# Mutating a helical minibinder against an oat thaumatin-like protein

The target is thaumatin-like pathogenesis-related protein 2 from oat, Avena sativa. The site spans several strands and their surrounding loops, mixing charged side chains with hydrophobic patches.

Target sequence: ATFRITNNCGFTVWPAGIPVGGGFQLNSKQSSNINVPAGTSAGRIWGRTGCSFNNGRGSCATGDCAGALSCTLSGQPATLAEYTIGGSQDFYDISVIDGYNLAMDFSCSTGVALKCRDANCPDAYHHPNDVATHACNGNSNYQITFCP

The 94-residue starting binder: SEEEREELREAFAEALEIGRELVDSGIAESDDEEERRAFGERLEENRFQVLMAYKMLPLLGVESAEEEELLARALEMFERFRENRQELEEAAQQ

In silico complex, binder last:
């Protein structure tokens, strides 16, 4: 599946993805893709703000993953786009269990658009036992927009 | 499918067992910084696997007492994950 990441903020964002995506700089109004293999489970993508890196090491004001540009663990606070790319169906949600740092739209090409525009957004998980996960057809593609 | 459901159930049970072993290990309070860091990475991955299965199983429909037990174990594990994260943060401040 392809995840198209768009930064619609007026500032630079540093998207990150685990287990796929690592981390990279995405300037205002730019887009980039992350290709997620079929069978990827418990994936998450988020945006980091206020970052400064030198040779792949530094820090971010939000979403920082232990000072790495390319993340191997998630950071807090971070609005998460969560997904599992399965066989016949994919599953996806937005979660603020680990905090809220950035407005996000998260949509599937064959499913519903999810929106989280503030820390109290109703479409996101705030607690593990909330019910906010959606299914999407297999072979779908995804869009994530920061500051929609 | 029935095969995807069975695979999810098996993965959920495995993730819960691994999580129990991690939280019972006491490694979050270890004196060894490298050991605590590696533990934190394993704990985070396990937490997300448990969360994924917890969120997905009800969407496929809960059909057995075994599946109900897995959901109940996951609810208990979420508190244990929070406690261990807190211990790691306190240890990192020393």
């Amino acid at each position: 599946a392809t995840f198209r990441i768009t930064n619609n903020c007026g500032f630079t964002v540093w998207p990150a993805g685990i287990p796929v995506g690592g981390g990279f700089q995405l300037n205002s109004k730019q887009s980039s893709n992350i290709n997620v293999p079929a069978g990827t489970s418990a994936g998450r993508i988020w945006g980091r703000t206020g970052c400064s890196f030198n040779n792949g090491r530094g820090s971010c004001a939000t979403g920082d993953c232990a000072g790495a540009l390319s993340c191997t663990l998630s950071g807090q606070p971070a609005t998460l786009a969560e997904y599992t790319i399965g066989g016949s169906q994919d599953f996806y949600d937005i979660s603020v269990i680990d905090g809220y740092n950035l407005a996000m739209d998260f949509s599937c090409s064959t499913g519903v658009a999810l929106k989280c525009r503030d820390a109290n957004c109703p479409d996101a998980y705030h607690h593990p036992n909330d019910v906010a996960t959606h299914a999407c057809n297999g072979n779908s593609n995804y869009q994530i927009t920061f500051c929609p | 499918s029935e095969e995807e459901r069975e695979e999810l159930r098996e993965a959920f049970a495995e993730a819960l067992e691994i999580g129990r072993e991690l939280v019972d290990s006491g490694i979050a309070e270890s004196d060894d910084e490298e050991e605590r860091r590696a533990f934190g990475e394993r704990l985070e991955e396990n937490r997300f696997q448990v969360l994924m299965a917890y969120k997905m199983l009800p969407l496929l429909g809960v059909e057995s007492a075994e599946e109900e037990e897995l959901l109940a174990r996951a609810l208990e594990m979420f508190e244990r994950f929070r406690e261990n994260r807190q211990e790691l943060e306190e240890a990192a401040q020393q």

All structures and binding changes here are computed predictions, with nothing measured in the lab. Each design is built on the best so far, the incumbent. Residues belong to the binder unless marked as the target's.

## Design 1: G40A/F48A

In helix 2, G40 has no regular partner, while F48 lies against target R44 and L80. With both alanines in place, the target is predicted to be engaged about as well as before, so the starting binder stays. A40 reaches target L73 and A48 only grazes target A42 and R44, so a gain may offset a loss.

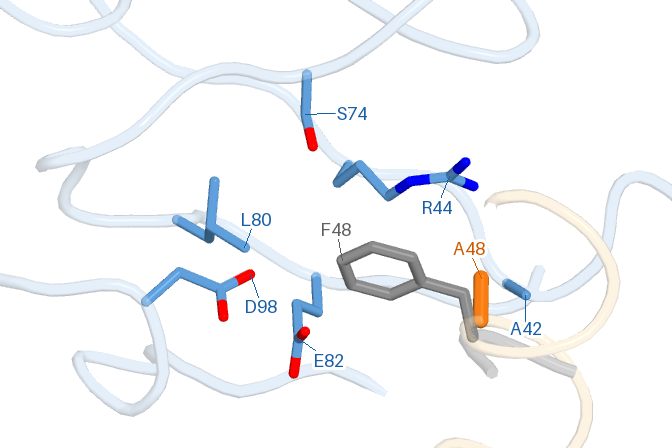
F48A, with the old side chain gray, the new one orange, and target residues including A42, R44 and L80 blue. In every panel, a dashed line is a polar contact in that particular model; the description keeps to bonds found in a majority of the models.

## Design 2: K55R/L75Q

K55, in helix 2, pairs with target E82 and D93 and touches target Y125; L75, in helix 3, brushes target N129. The mutations seem to hurt predicted binding and are dropped. R55 keeps the lysine's partners and adds target T133, while Q75 makes no lasting contact. The bulkier arginine may shift the fit, or helix 3 may miss its leucine.

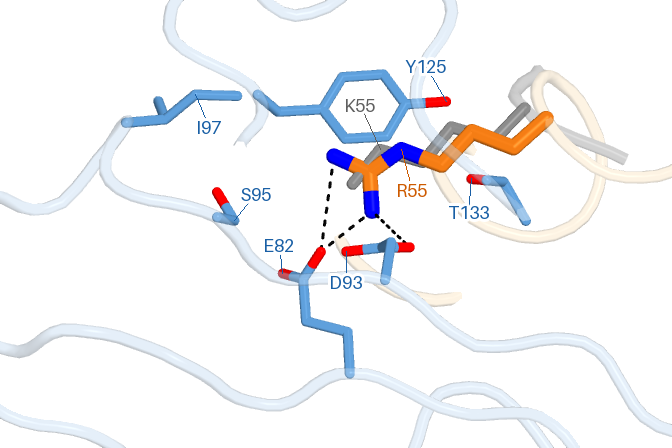
K55R beside target E82, D93, Y125 and T133.

## Design 3: E4Q/F48Y

E4, in helix 1, hydrogen-bonds to target S88, and F48 covers target R44 and L80. This mutant is predicted to be strongly affinity-reducing and is discarded. No reliable bound arrangement emerges, so contacts cannot tell us which mutation is responsible.

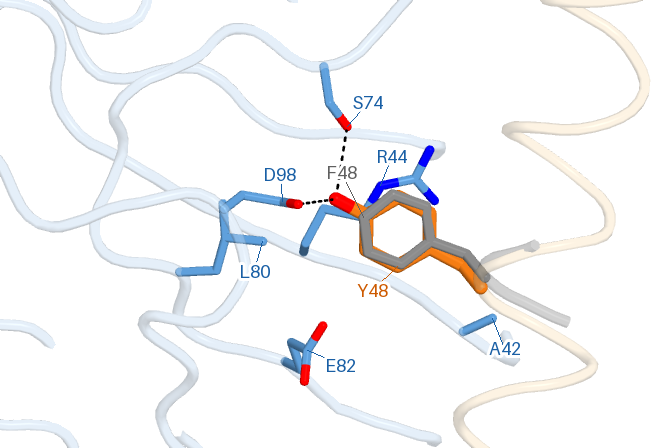
F48Y with target R44, S74, L80 and D98.

## Design 4: Q49E/P58V

In helix 2, Q49 hydrogen-bonds to target S41, and P58 has no consistent contact. Per the model, the pair probably enhances recognition slightly, and it becomes the incumbent. E49 keeps the hydrogen bond and adds target A42, V58 meets target V131, and M52 settles against target E82, Y83 and T84. Removing proline may also regularize the helix, though neither mutation is tested alone.

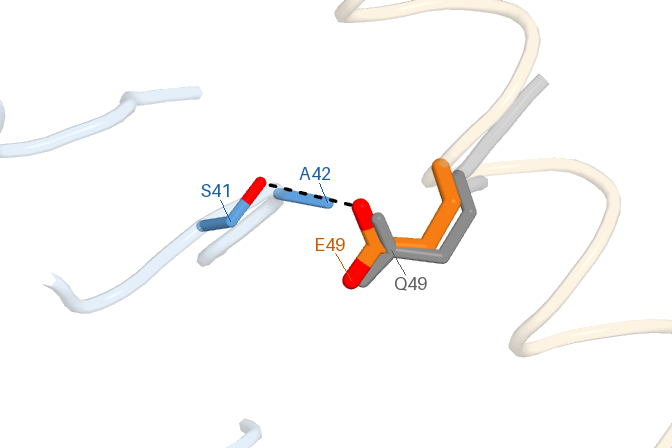
Q49E next to target S41 and A42.

## Design 5: E49L/M56L/L75S

E49 contacts target S41 and A42, M56 in helix 2 rests on target T84 and F91, and L75 skims target N129. With these mutations, modelled engagement roughly matches the incumbent's, and they are not kept. L49 retains only target A42 and L56 only target F91, while E4 loses its bonds to target S88. A new hydrogen bond from E41 to target T72 may compensate.

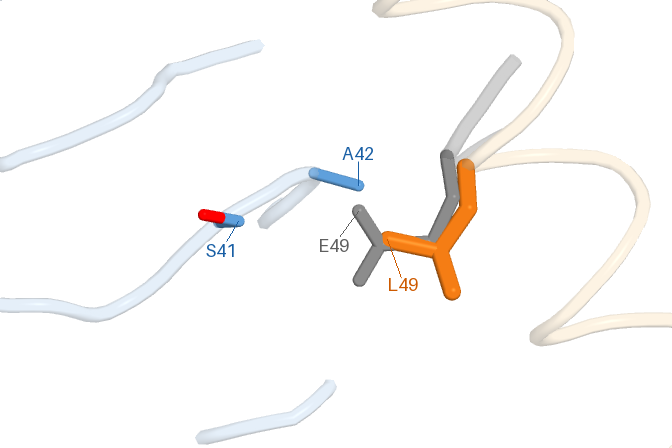
E49L next to target S41 and A42.

## Design 6: E41F/F48A/F78L

E41, in helix 2, leans on target L73, F48 on target R44 and L80, and F78, in helix 3, on target P128. The combination seems to hurt predicted binding badly and is dropped. The binder cannot be placed with confidence. Since F48A is tolerated in design 1, suspicion falls on the other two mutations or on the three together.

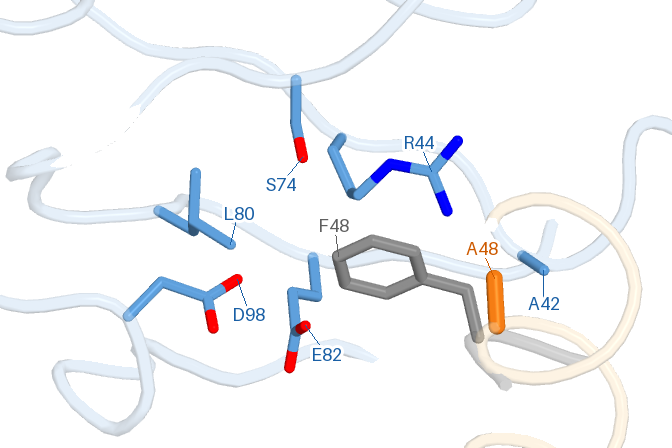
F48A with target A42, R44 and L80.

## Design 7: R82E/E89R/Q93A

None of these three helix 3 residues holds a steady contact with the target. The mutant is classed as affinity-enhancing in the prediction, and all three mutations carry forward. R89 just reaches target Q76, while binder E82 and A93 have no partner. Elsewhere, E44 gains a salt bridge to target R44 and contact with target L73. The effect may be indirect, perhaps through redistributed charge.

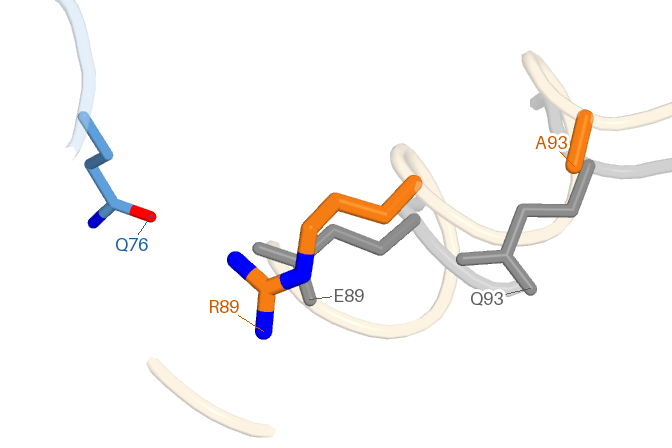
E89R and Q93A with target Q76.

## Design 8: E4L/G40M/F48Y

E4 bonds to target S88, G40 grazes target L73, and F48 sits on target R44 and L80. Per the model, these mutations probably leave recognition intact, and the incumbent stands. L4 finds target F91, M40 adds little, and Y48 keeps the ring's contacts while touching target S74 and hydrogen-bonding to target D98. Tyrosine evidently can fit here, despite design 3.

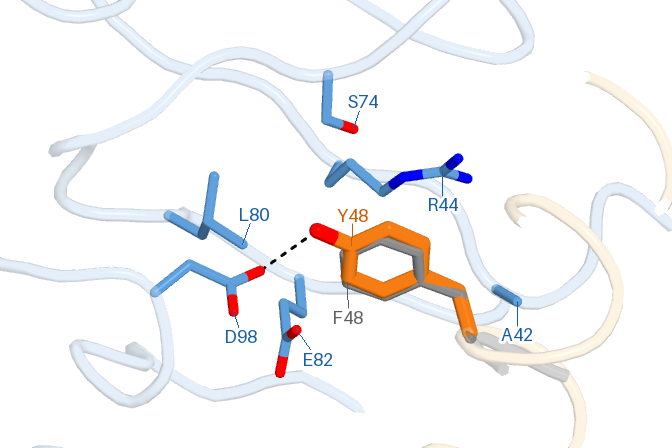
F48Y among target R44, S74, L80 and D98.

## Design 9: E4Q/R47H

E4 bonds to target S88, and R47, in helix 2, forms a salt bridge with target D98. With both mutations in place, predicted engagement is far worse, and the pair is rejected. Q4 still bonds to target S88, but H47 loses its partner and L51 leaves target P128. A short, mostly neutral histidine probably cannot replace arginine here, although E4Q, shared with design 3, may contribute.

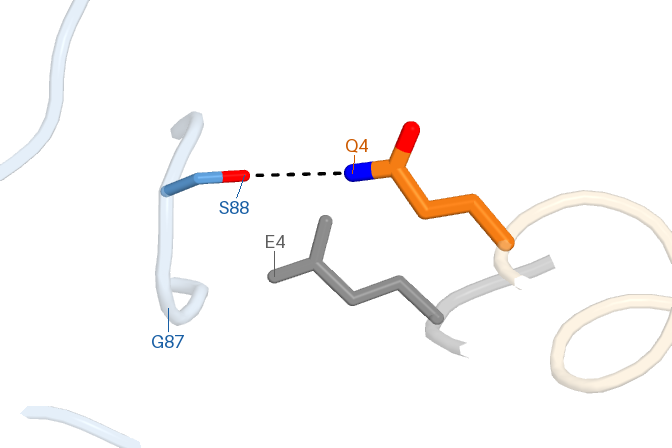
E4Q beside target G87 and S88.

## Design 10: E45D/F48A

In helix 2, E45 pairs with target R44, while F48 lies over that arginine and target L80. The changes seem not to matter for predicted binding and are not retained. D45 preserves the salt bridge and A48 still touches target R44, suggesting that smaller side chains suffice at both positions.

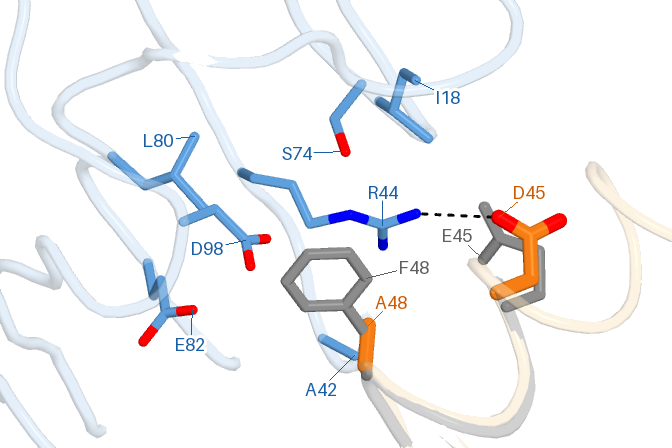
F48A and E45D with target I18, R44 and L80.

## Design 11: G40Q/E45D

G40 is only just in contact with target L73, and E45 pairs with target R44. This mutant is predicted to be slightly affinity-enhancing and takes over as incumbent. D45 holds the salt bridge, and both Q40 and R37 now rest against target L73. Better coverage of that leucine is a plausible reason, though G40Q is not isolated.

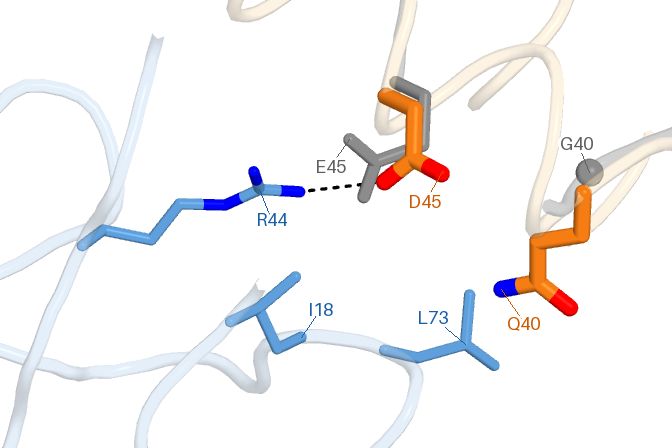
E45D and G40Q with target I18, R44 and L73.

## Design 12: E41S/R85H

In the incumbent, E41 hydrogen-bonds to target T72 and touches target L73, while R85, in helix 3, pairs with target D98. Per the model, the mutations probably impair recognition severely, and both are dropped. S41 keeps only target L73, H85 has no partner, and R37 and Q40 slip off that leucine. Either lost polar link could explain the decline. As in design 9, an arginine facing target D98 has become histidine.

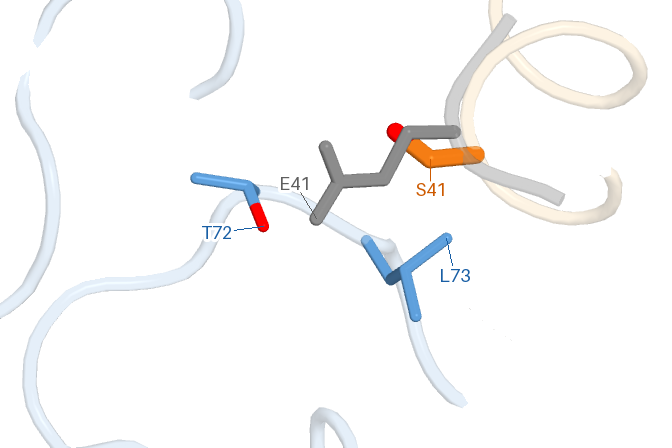
E41S beside target T72 and L73.

## Design 13: M56Y/V58W

M56 lies on target T84 and F91, and V58 on target V131. With two aromatics in their place, the target is predicted to be engaged far worse than by the incumbent, which stays. Y56 nevertheless adds hydrogen bonds to target T84 and F91, and W58 keeps target V131. Meanwhile M52 loses target T84 and R37 loses target L73, so the large rings may disturb how helix 2 sits.

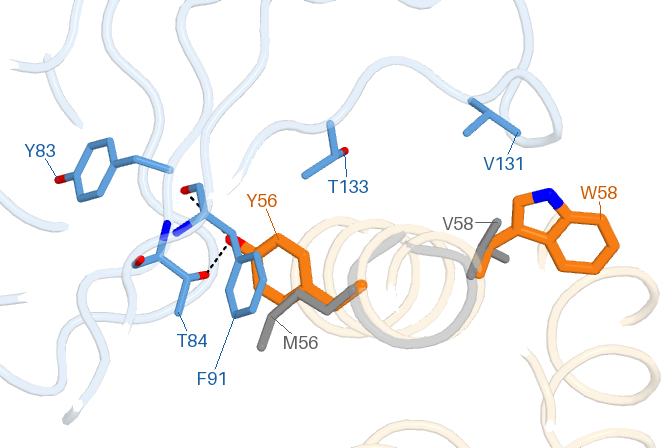
M56Y and V58W with target T84, F91, V131 and T133.

## Design 14: F48A/A53S

F48 still covers target R44 and L80; A53, also in helix 2, has no regular target contact. The pair seems to help predicted binding and is carried forward. A48 touches target R44, S53 gains no partner, and E44 lets go of target L73 and S74. These contacts do not explain the gain. Earlier designs containing F48A bring no improvement, so S53 or the changed background may matter.

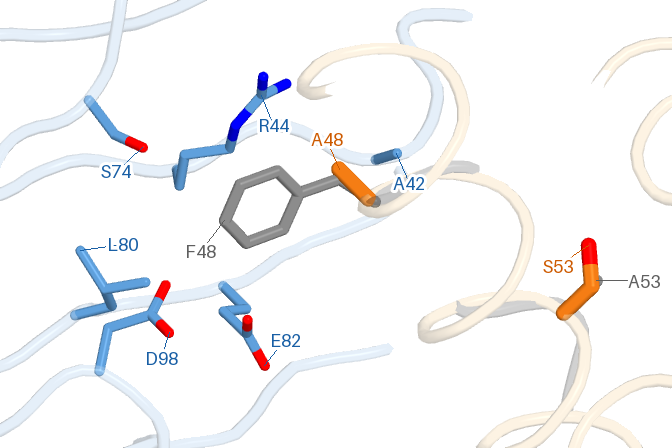
F48A and A53S with target A42, R44 and L80.

## Design 15: V58A/L59A

Late in helix 2, V58 touches target V131, and L59 spans target F91, T133, H134 and A135. The mutant comes out roughly affinity-neutral in the prediction and is not adopted. A58 scarcely reaches target V131, and A59 keeps only target T133. This end of the helix apparently contributes less than its contacts suggest.

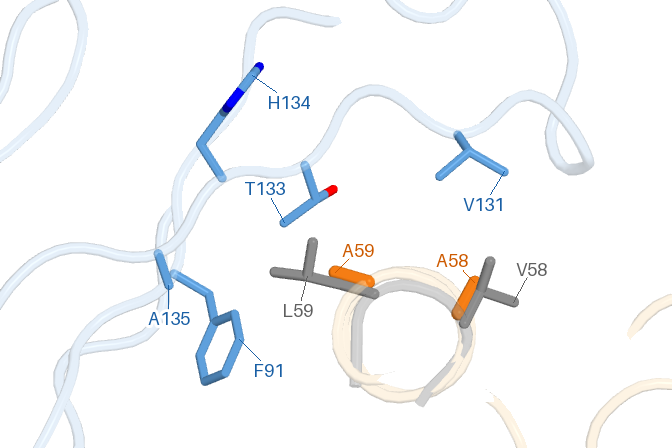
L59A and V58A with target F91, V131, T133, H134 and A135.

## Design 16: E17D/E33P

Neither E17 in helix 1 nor E33 in helix 2 makes a lasting target contact. Per the model, the mutations probably leave recognition unchanged, and the incumbent remains. Both new residues also stay off the interface, and proline is perhaps tolerated because it falls near the start of its helix.

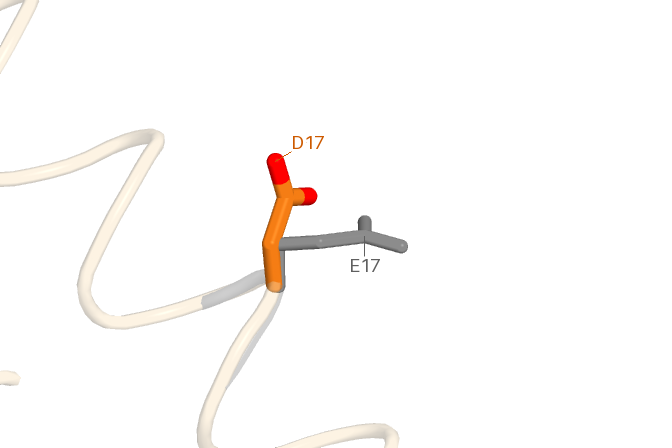
E17D, with no target residue close enough to draw.

## The resulting binder

The best is design 14, which carries G40Q/E45D/F48A/Q49E/A53S/P58V/R82E/E89R/Q93A. It is predicted to bind far better than the starting binder, with a confidently modelled interface.

Final sequence: SEEEREELREAFAEALEIGRELVDSGIAESDDEEERRAFQERLEDNRAEVLMSYKMLVLLGVESAEEEELLARALEMFERFEENRQELREAAAQ

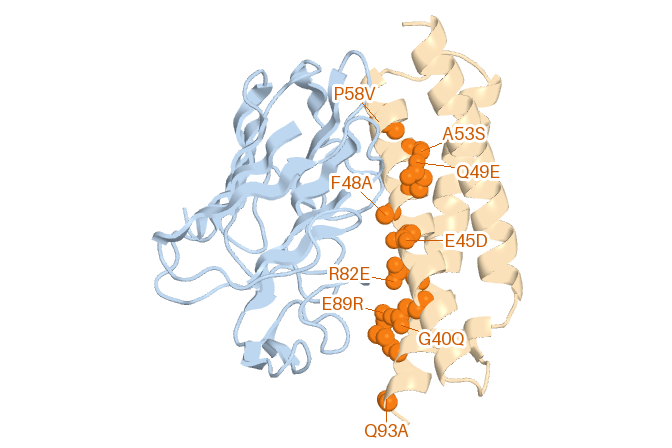
The final complex, with the target pale blue, the binder pale orange, and side chains that differ from the start as orange spheres.

## What this target wants from a binder

The predictions favor a helix that matches the site's charges. That means arginines at 47 and 85 facing target D98, lysine at 55 against target E82, and an acid of either length at 45 for target R44. Glutamates at 41 and 49 hydrogen-bond to target T72 and S41, respectively, though the latter bond appears dispensable. Glutamine at 40 helps cover target L73.

Hydrophobic side chains fill out the modelled interface: M52 and M56 lie on the strands around target T84 and F91, with L51 and F78 on target P128. Alanine can suffice at 48, 58 and 59, and residues with little or no target contact, such as 53, 82, 89 and 93, are worth exploring.

The predictions argue against histidine at 47 or 85, large aromatics at 56 and 58 together, and K55R with L75Q. E4Q, F78L and replacements of E41 also appear only in designs that fare much worse. Each warning comes from mutations made in combination, so none convicts a single residue.